Mutating a minibinder against a DUF1844 domain-containing protein

The target is a DUF1844 domain-containing protein from unclassified Acidobacteriota.

Target sequence: MSLLTSAMFQMGLAARPGEPPPPPDLVAAQETIDLLLVLQEKTKGNLTKEEEEILNGGLYELRMAFVELNRRMGRPVR

Starting binder sequence: SPEEERDIAAEIGALVFIRLGRRMIERAKRGEGNLAVIEFLIQQLRFHADALQEAAPDDPEVREIIAEIRETLRGLEEAEAEERRRQ

Co-folded model of the target and the binder:
């Protein structure tokens, strides 16, 4: 399991076989996304085309989902 | 509530996995599929379809999402078969 899938589990987007999804933990998910952004920068130019496309595409979708989760869950009442 | 947060995450998750599935289907058309990723996406899409069907089977928006999941699953299952032939 990669860091991409770890963030998916932390955001409550993924489930392990036979288990309910864990509750979202946006603090942990933010930390994992931050690590992925560092990894993306440090591996630039050192990934195969396939690896780069999976990382970039996955990270894009995770960041968009994170923004939407924060909008719907972290929006203050008032 | 924790239950509401889980429901929100499940809805967003279904849409995320549809989009990731479509990306992988396009990669597979170029001969650039990844079997491990395809298998993970299939597992997640099946989970989300079942969960949505159980939670709100009569909601038209939910039915549309489930239809998109099933279409994406068909494409991924074809991609899975293609990748297995290459090995």
């Amino acid at each position: 399991m990669s860091l991409l899938t770890s963030a998916m589990f932390q955001m409550g987007l993924a489930a392990r076989p036979g288990e309910p999804p864990p509750p979202p933990d946006l603090v942990a998910a933010q930390e994992t996304i931050d690590l992925l952004l560092v990894l993306q920068e440090k591996t630039k130019g050192n990934l195969t085309k396939e690896e780069e496309e999976i990382l970039n595409g996955g990270l894009y979708e995770l960041r968009m989902a994170f923004v939407e989760l924060n909008r719907r869950m972290g929006r203050p009442v008032r | 509530s924790p239950e509401e947060e889980r429901d929100i995450a499940a809805e967003i998750g279904a849409l995320v996995f549809i989009r990731l599935g479509r990306r992988m289907i396009e990669r597979a058309k170029r001969g650039e599929g990844n079997l491990a990723v395809i298998e993970f996406l299939i597992q997640q899409l099946r989970f989300h379809a079942d969960a949505l069907q159980e939670a709100a089977p009569d909601d038209p928006e939910v039915r549309e999402i489930i239809a998109e999941i099933r279409e994406t699953l068909r494409g991924l299952e074809e991609a899975e078969a293609e990748e297995r032939r290459r090995q």

All structures and binding effects here are computed with a model rather than measured.

1. How does F17Y/E32D change predicted affinity for the target? In the starting binder, the first reference, F17 on helix 1 packs against target M8, L13 and A14, while loop residue E32 pairs with target K49 near the like-charged E53. The mutations are predicted to lower affinity. Y17 hydrogen-bonds to the L13 backbone but loses A14, and the shorter D32 gives up the salt bridge. Either loss could be responsible.

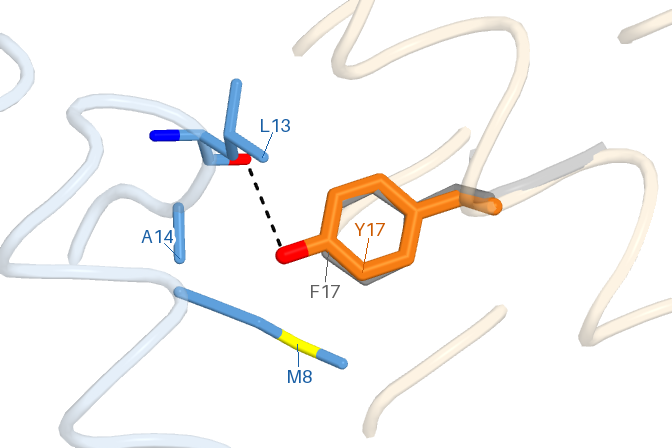
F17Y beside target M8, L13 and A14, with the old side chain gray, the new one orange and target residues blue. Only one of the repeated predictions is pictured each time, with dashes for its possible hydrogen bonds; the discussion ignores those that don't recur across predictions.

2. Binder A9, on helix 1, rests against target G12. Relative to the reference, is A9G predicted to bind more tightly or more loosely? Neither; it comes out about the same and is not kept. G9 only grazes target L13 and L69, which suggests that the alanine methyl contributes little.

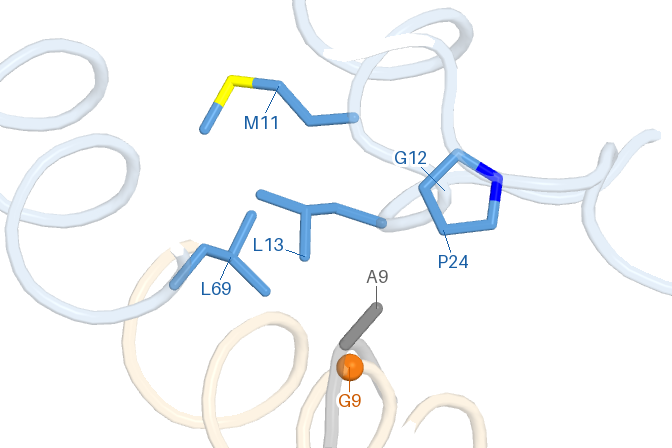
A9G with target M11, G12, L13, P24 and L69.

3. Early in helix 1, binder E5 packs on target M73. How does E5R look for predicted binding? Very poor. The model cannot place this binder reliably, so its contacts are unknown. Reversing the charge near target R72 may cause repulsion.

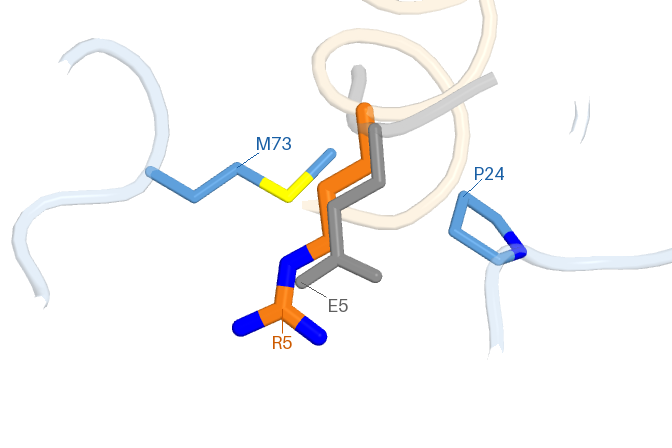
E5R with target P24 and M73.

4. In the model, does R19Y, which replaces a helix 1 arginine lying against target E61, tighten or loosen the complex? It loosens it greatly, and no dependable binding arrangement emerges. A flexible, positive side chain plausibly suits this acidic neighbor better than a rigid, neutral ring.

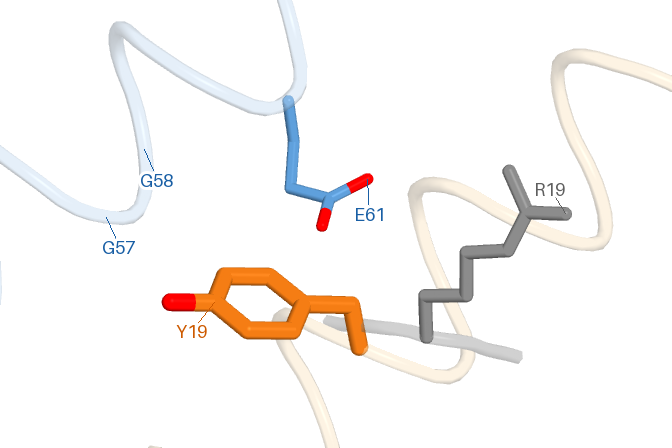
R19Y with target G57, G58 and E61.

5. Is R19V/R27H worth synthesizing, going by predicted affinity? Binder R19 lies against target E61, and R27, further along helix 1, packs on target E50 and E53, forming a salt bridge with the latter. No, it is expected to bind far worse. V19 still touches E61 and H27 hydrogen-bonds to E53, but that salt bridge is gone. Removing positive charge opposite these glutamates is a likely cause, though the two effects cannot be separated.

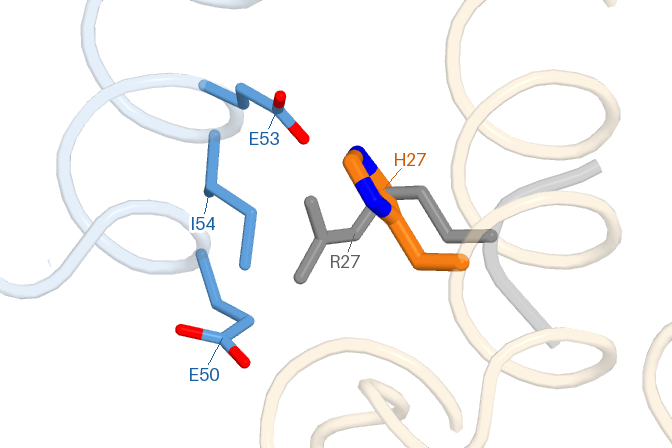
R27H with target E50, E53 and I54.

6. Does D7L/R63Q enhance predicted binding, given that neither D7 on binder helix 1 nor R63 on helix 3 steadily touches the target? No, it reduces computed binding sharply. The new residues make no steady contact either, yet binder A9, F17 and R23 lose packing on target G12, L13 and E61, respectively. Contacts at the mutated sites do not explain this; the effect may be indirect.

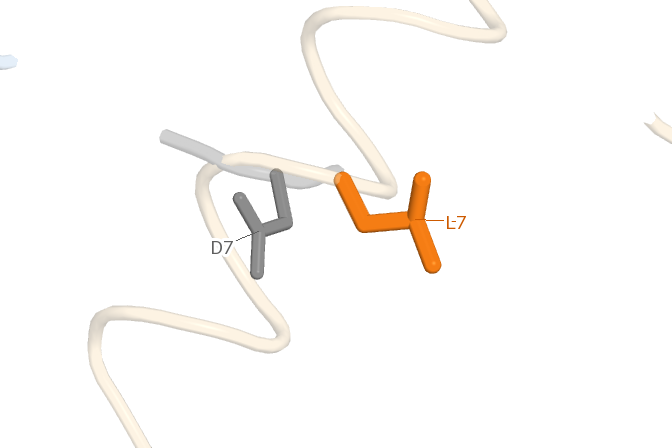
D7L, with no target residue close enough to be drawn.

7. How does F17L, which replaces the binder ring packed against target M8, L13 and A14, change predicted affinity? It probably lowers it a great deal, and the modelled placement becomes uncertain. Together with the tyrosine design, this suggests that the nonpolar patch prefers a large, unsubstituted ring and that being hydrophobic is not enough.

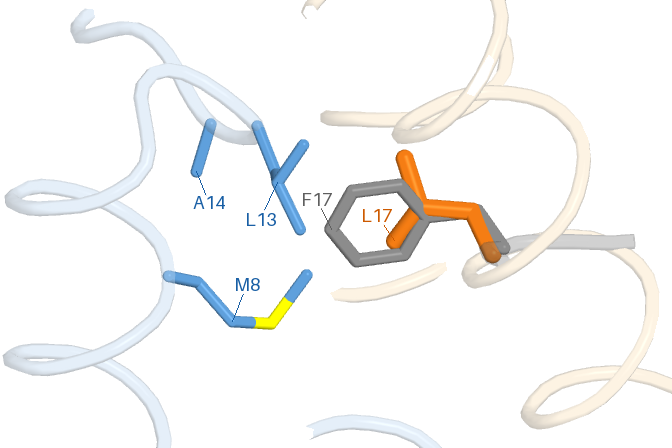
F17L with target M8, L13 and A14.

8. Binder R19 touches target E61, while Q44 on helix 2 packs on target A14 and hydrogen-bonds to the A15 backbone. Is R19Y/Q44M predicted to be tighter or looser than the reference? Much looser, with no trustworthy structure. Methionine cannot donate the glutamine's hydrogen bond, but R19Y alone already causes a large drop, so little can be inferred about Q44M.

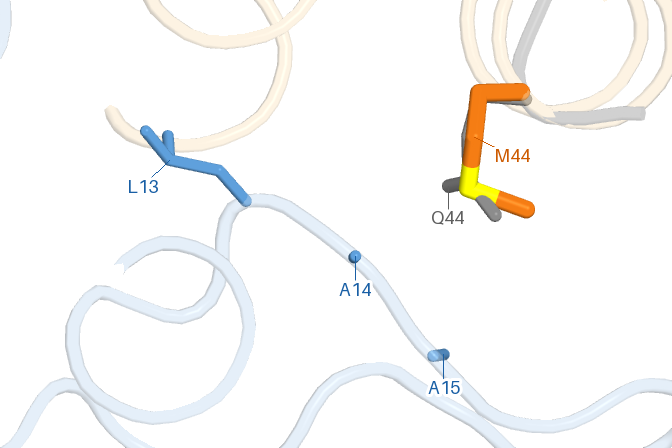
Q44M with target L13, A14 and A15.

9. How does L20N/F47W look for predicted binding? Binder L20 on helix 1 packs on target E61, and F47 on helix 2 sits against A15 and P21 in a target loop. It looks poor; modelled binding deteriorates. W47 keeps the same partners, whereas N20 hardly reaches E61. Binder R19 gains a salt bridge to E61, but R23 loses packing there. Lost nonpolar bulk at position 20 is a plausible cause, although the larger tryptophan may contribute.

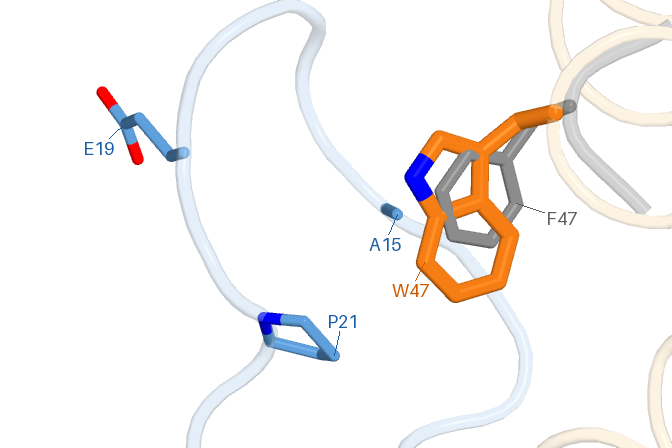
F47W with target A15, E19 and P21.

10. Binder I8 on helix 1 packs against target R72 and M73, and loop residue N34 hydrogen-bonds to target E50. Does I8Q/N34H tighten or loosen the modelled complex? It loosens it severely, leaving the binder's position unresolved. Polar glutamine may be a poor partner for M73, and histidine may not reproduce the hydrogen bond, but neither effect is isolated.

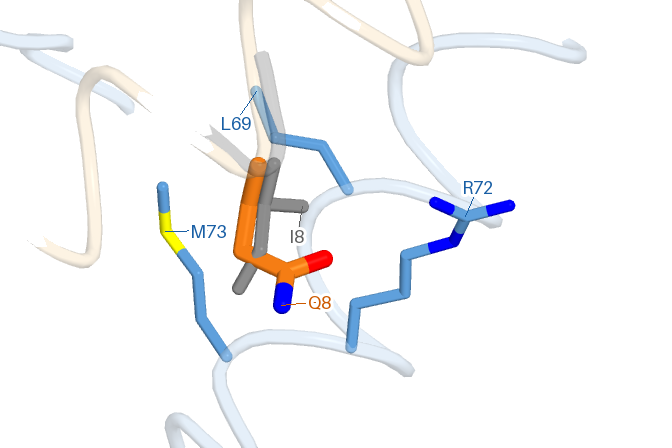
I8Q with target L69, R72 and M73.

11. Is L20F/A55R worth synthesizing, going by predicted affinity? Binder L20 packs on target E61, while A55 on helix 2 has no lasting target contact. Yes, it is predicted to bind better, and it becomes the reference. F20 spans target M8, G58 and E61, while R55 makes no steady contact. Elsewhere, binder F40 trades target M8 for F9, and the binder's E32 salt bridge and N34 hydrogen bond disappear. The ring probably fills space beside the small G58, though a contribution from R55 cannot be excluded.

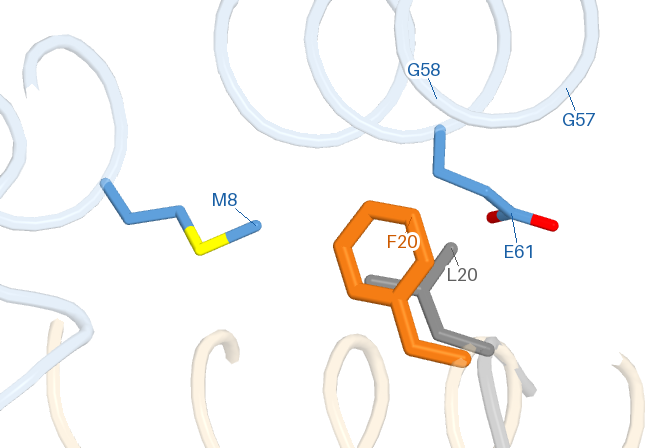
L20F with target M8, G57, G58 and E61.

12. Does A9R, at the binder alanine resting on target G12, enhance predicted binding? Yes, and this design becomes the reference, carrying L20F/A55R with it. R9 keeps G12 and extends to target L13, P24 and M73. Binder V16 also gains target M8, while F17 loses L13. No salt bridge appears at R9, so the benefit probably comes from its long side chain covering surface that alanine and glycine cannot.

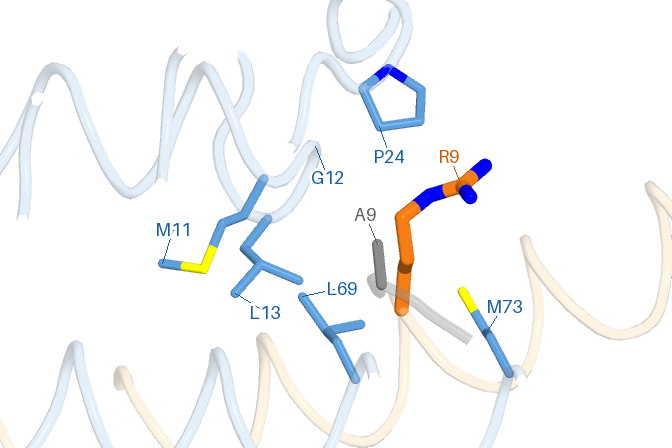
A9R with target M11, G12, L13, P24, L69 and M73.

13. On helix 2, binder F40 now packs against target T5 and F9. How does F40H change predicted affinity? It probably lowers it. H40 holds no steady contact with the target, suggesting that a smaller, more polar ring is a weak match for this largely nonpolar helix face.

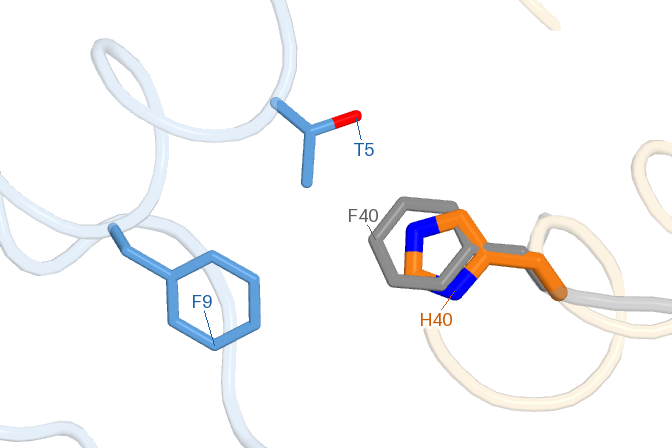
F40H with target T5 and F9.

14. Is R9S/R27H predicted to be tighter or looser than the reference? Binder R9 covers target G12, L13, P24 and M73, while R27 now packs on target E50 and I54 and forms salt bridges with E50 and E53. The modelled complex is far looser. S9 merely brushes its surroundings, and H27 only packs on E53. Shortened reach and lost charge pairing probably both matter.

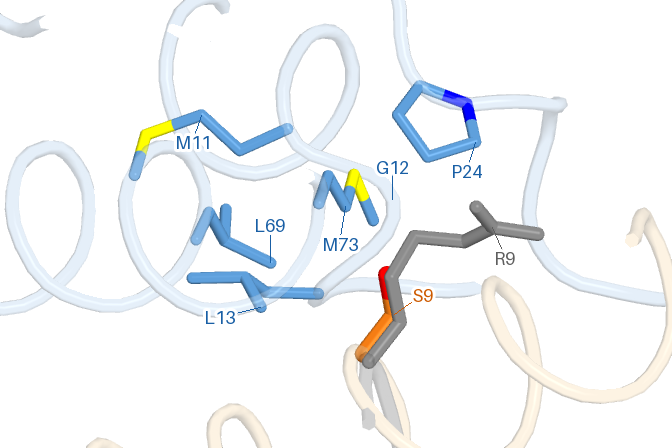
R9S with target M11, G12, L13, P24, L69 and M73.

15. How does I8K, replacing the binder isoleucine against target R72 and M73, look for predicted binding? Poor; computed binding weakens. K8 still packs on R72 and hydrogen-bonds to its backbone, but loses M73. As the glutamine design also hints, this position seems to prefer nonpolar packing, and lysine additionally brings positive charge close to R72.

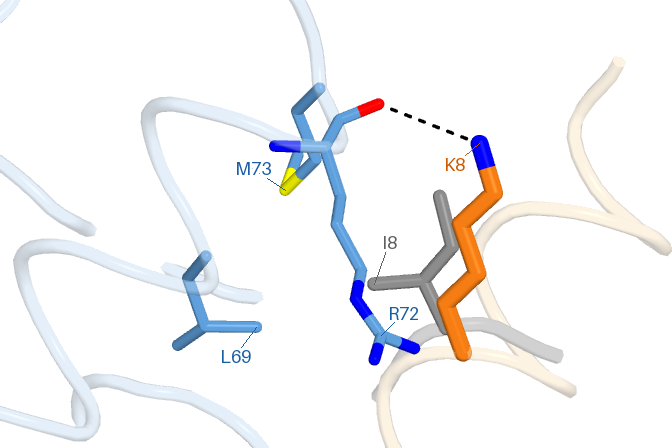
I8K with target L69, R72 and M73.

16. Binder R30 on helix 1 forms a salt bridge with target E53, and H48 on helix 2 hydrogen-bonds to the target L13 backbone. Does R30K/H48I tighten or loosen the modelled complex? It loosens it considerably. K30 keeps the charge but no steady contact, while I48 scarcely meets L13 and has no side-chain donor. Binder F20 also loses target M8. Either missing polar link could underlie the drop.

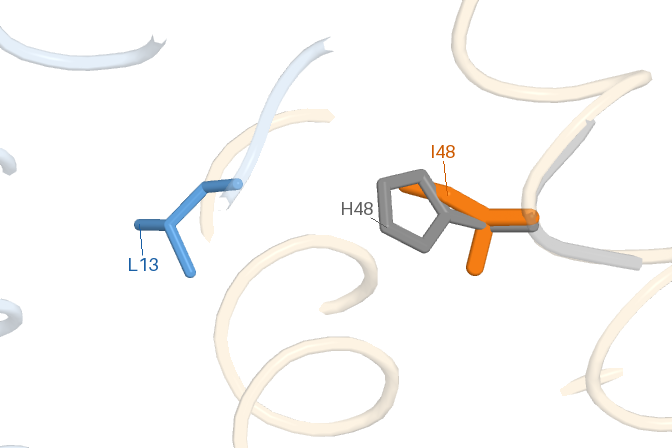
H48I with target L13.

17. Is R9M/R27K worth synthesizing, going by predicted affinity? Binder R9 lies across target G12, L13, P24 and M73, and R27 bridges target E50 and E53 while packing on I54. No, it is expected to bind much worse. M9 keeps its partners except G12, but K27 pairs only with E50, and binder I8, F20 and F40 each lose packing. Arginine's broad, branched tip may matter beyond length or charge, though the responsible position is unclear.

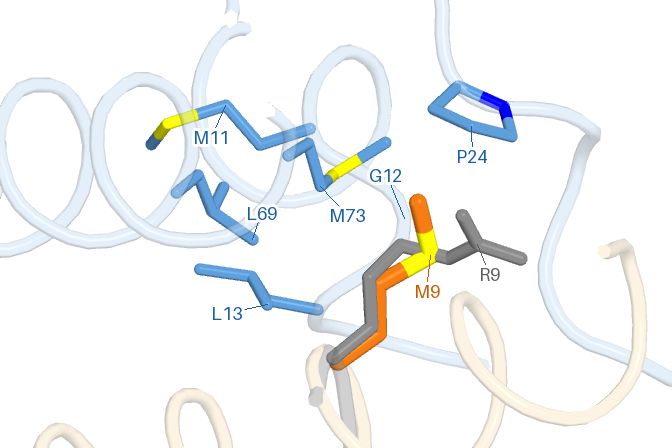
R9M with target M11, G12, L13, P24, L69 and M73.

18. Does V37E/F40S enhance predicted binding? On binder helix 2, V37 packs against target M1, and F40 against target T5 and F9. No, it reduces modelled binding. Neither E37 nor S40 stays in contact with the target. As with F40H, polar replacements seem ill suited to this patch, though the share due to V37E is unknown.

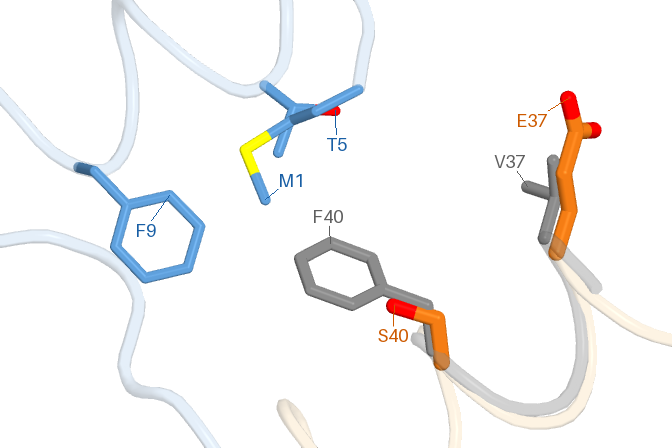
V37E/F40S with target M1, T5 and F9.

The best design overall is design 12, which carries A9R/L20F/A55R and is predicted to bind far better than the starting binder, with a confidently modelled interface.

Final binder sequence: SPEEERDIRAEIGALVFIRFGRRMIERAKRGEGNLAVIEFLIQQLRFHADALQERAPDDPEVREIIAEIRETLRGLEEAEAEERRRQ

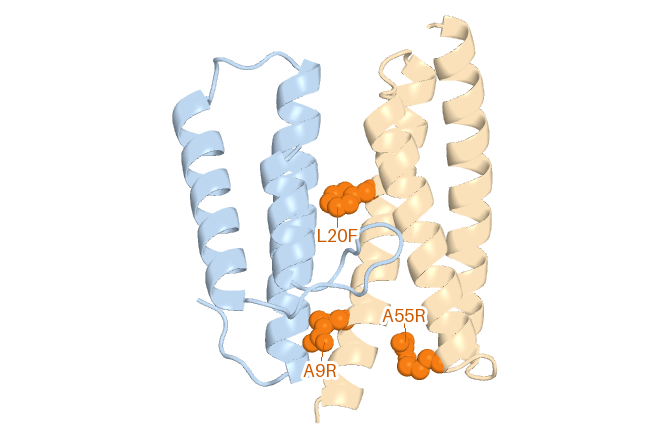
The whole final complex, with the target pale blue, the binder pale orange and side chains that differ from the start as orange spheres.

What does this target want from a binder? The predictions favor broad, mostly nonpolar packing along binder helix 1: I8 against target R72 and M73, the long R9 across G12, L13, P24 and M73, F17 against M8 and A14, and F20 against M8 and E61. On helix 2, they favor phenylalanine at position 40, against target T5 and F9. Binder I12 also packs on target L13, A65, E68 and L69, but is never varied.

The target's acidic stretch of E50, E53 and E61 appears to suit arginines at binder positions 19, 23, 27 and 30. Binder E11 pairs with target R72, and Q43, Q44 and H48 hydrogen-bond to the target loop backbone at A15 and L13. Of these positions, only 19 is tested alone, so support for the rest comes from paired mutations or modelled contacts.

The predictions disfavor arginine at binder position 5, polar residues at 8 and 40, leucine at 17 and tyrosine at 19. Paired mutations also caution against swapping interface arginines for lysine or histidine, and against assuming that residues away from the target can be changed freely.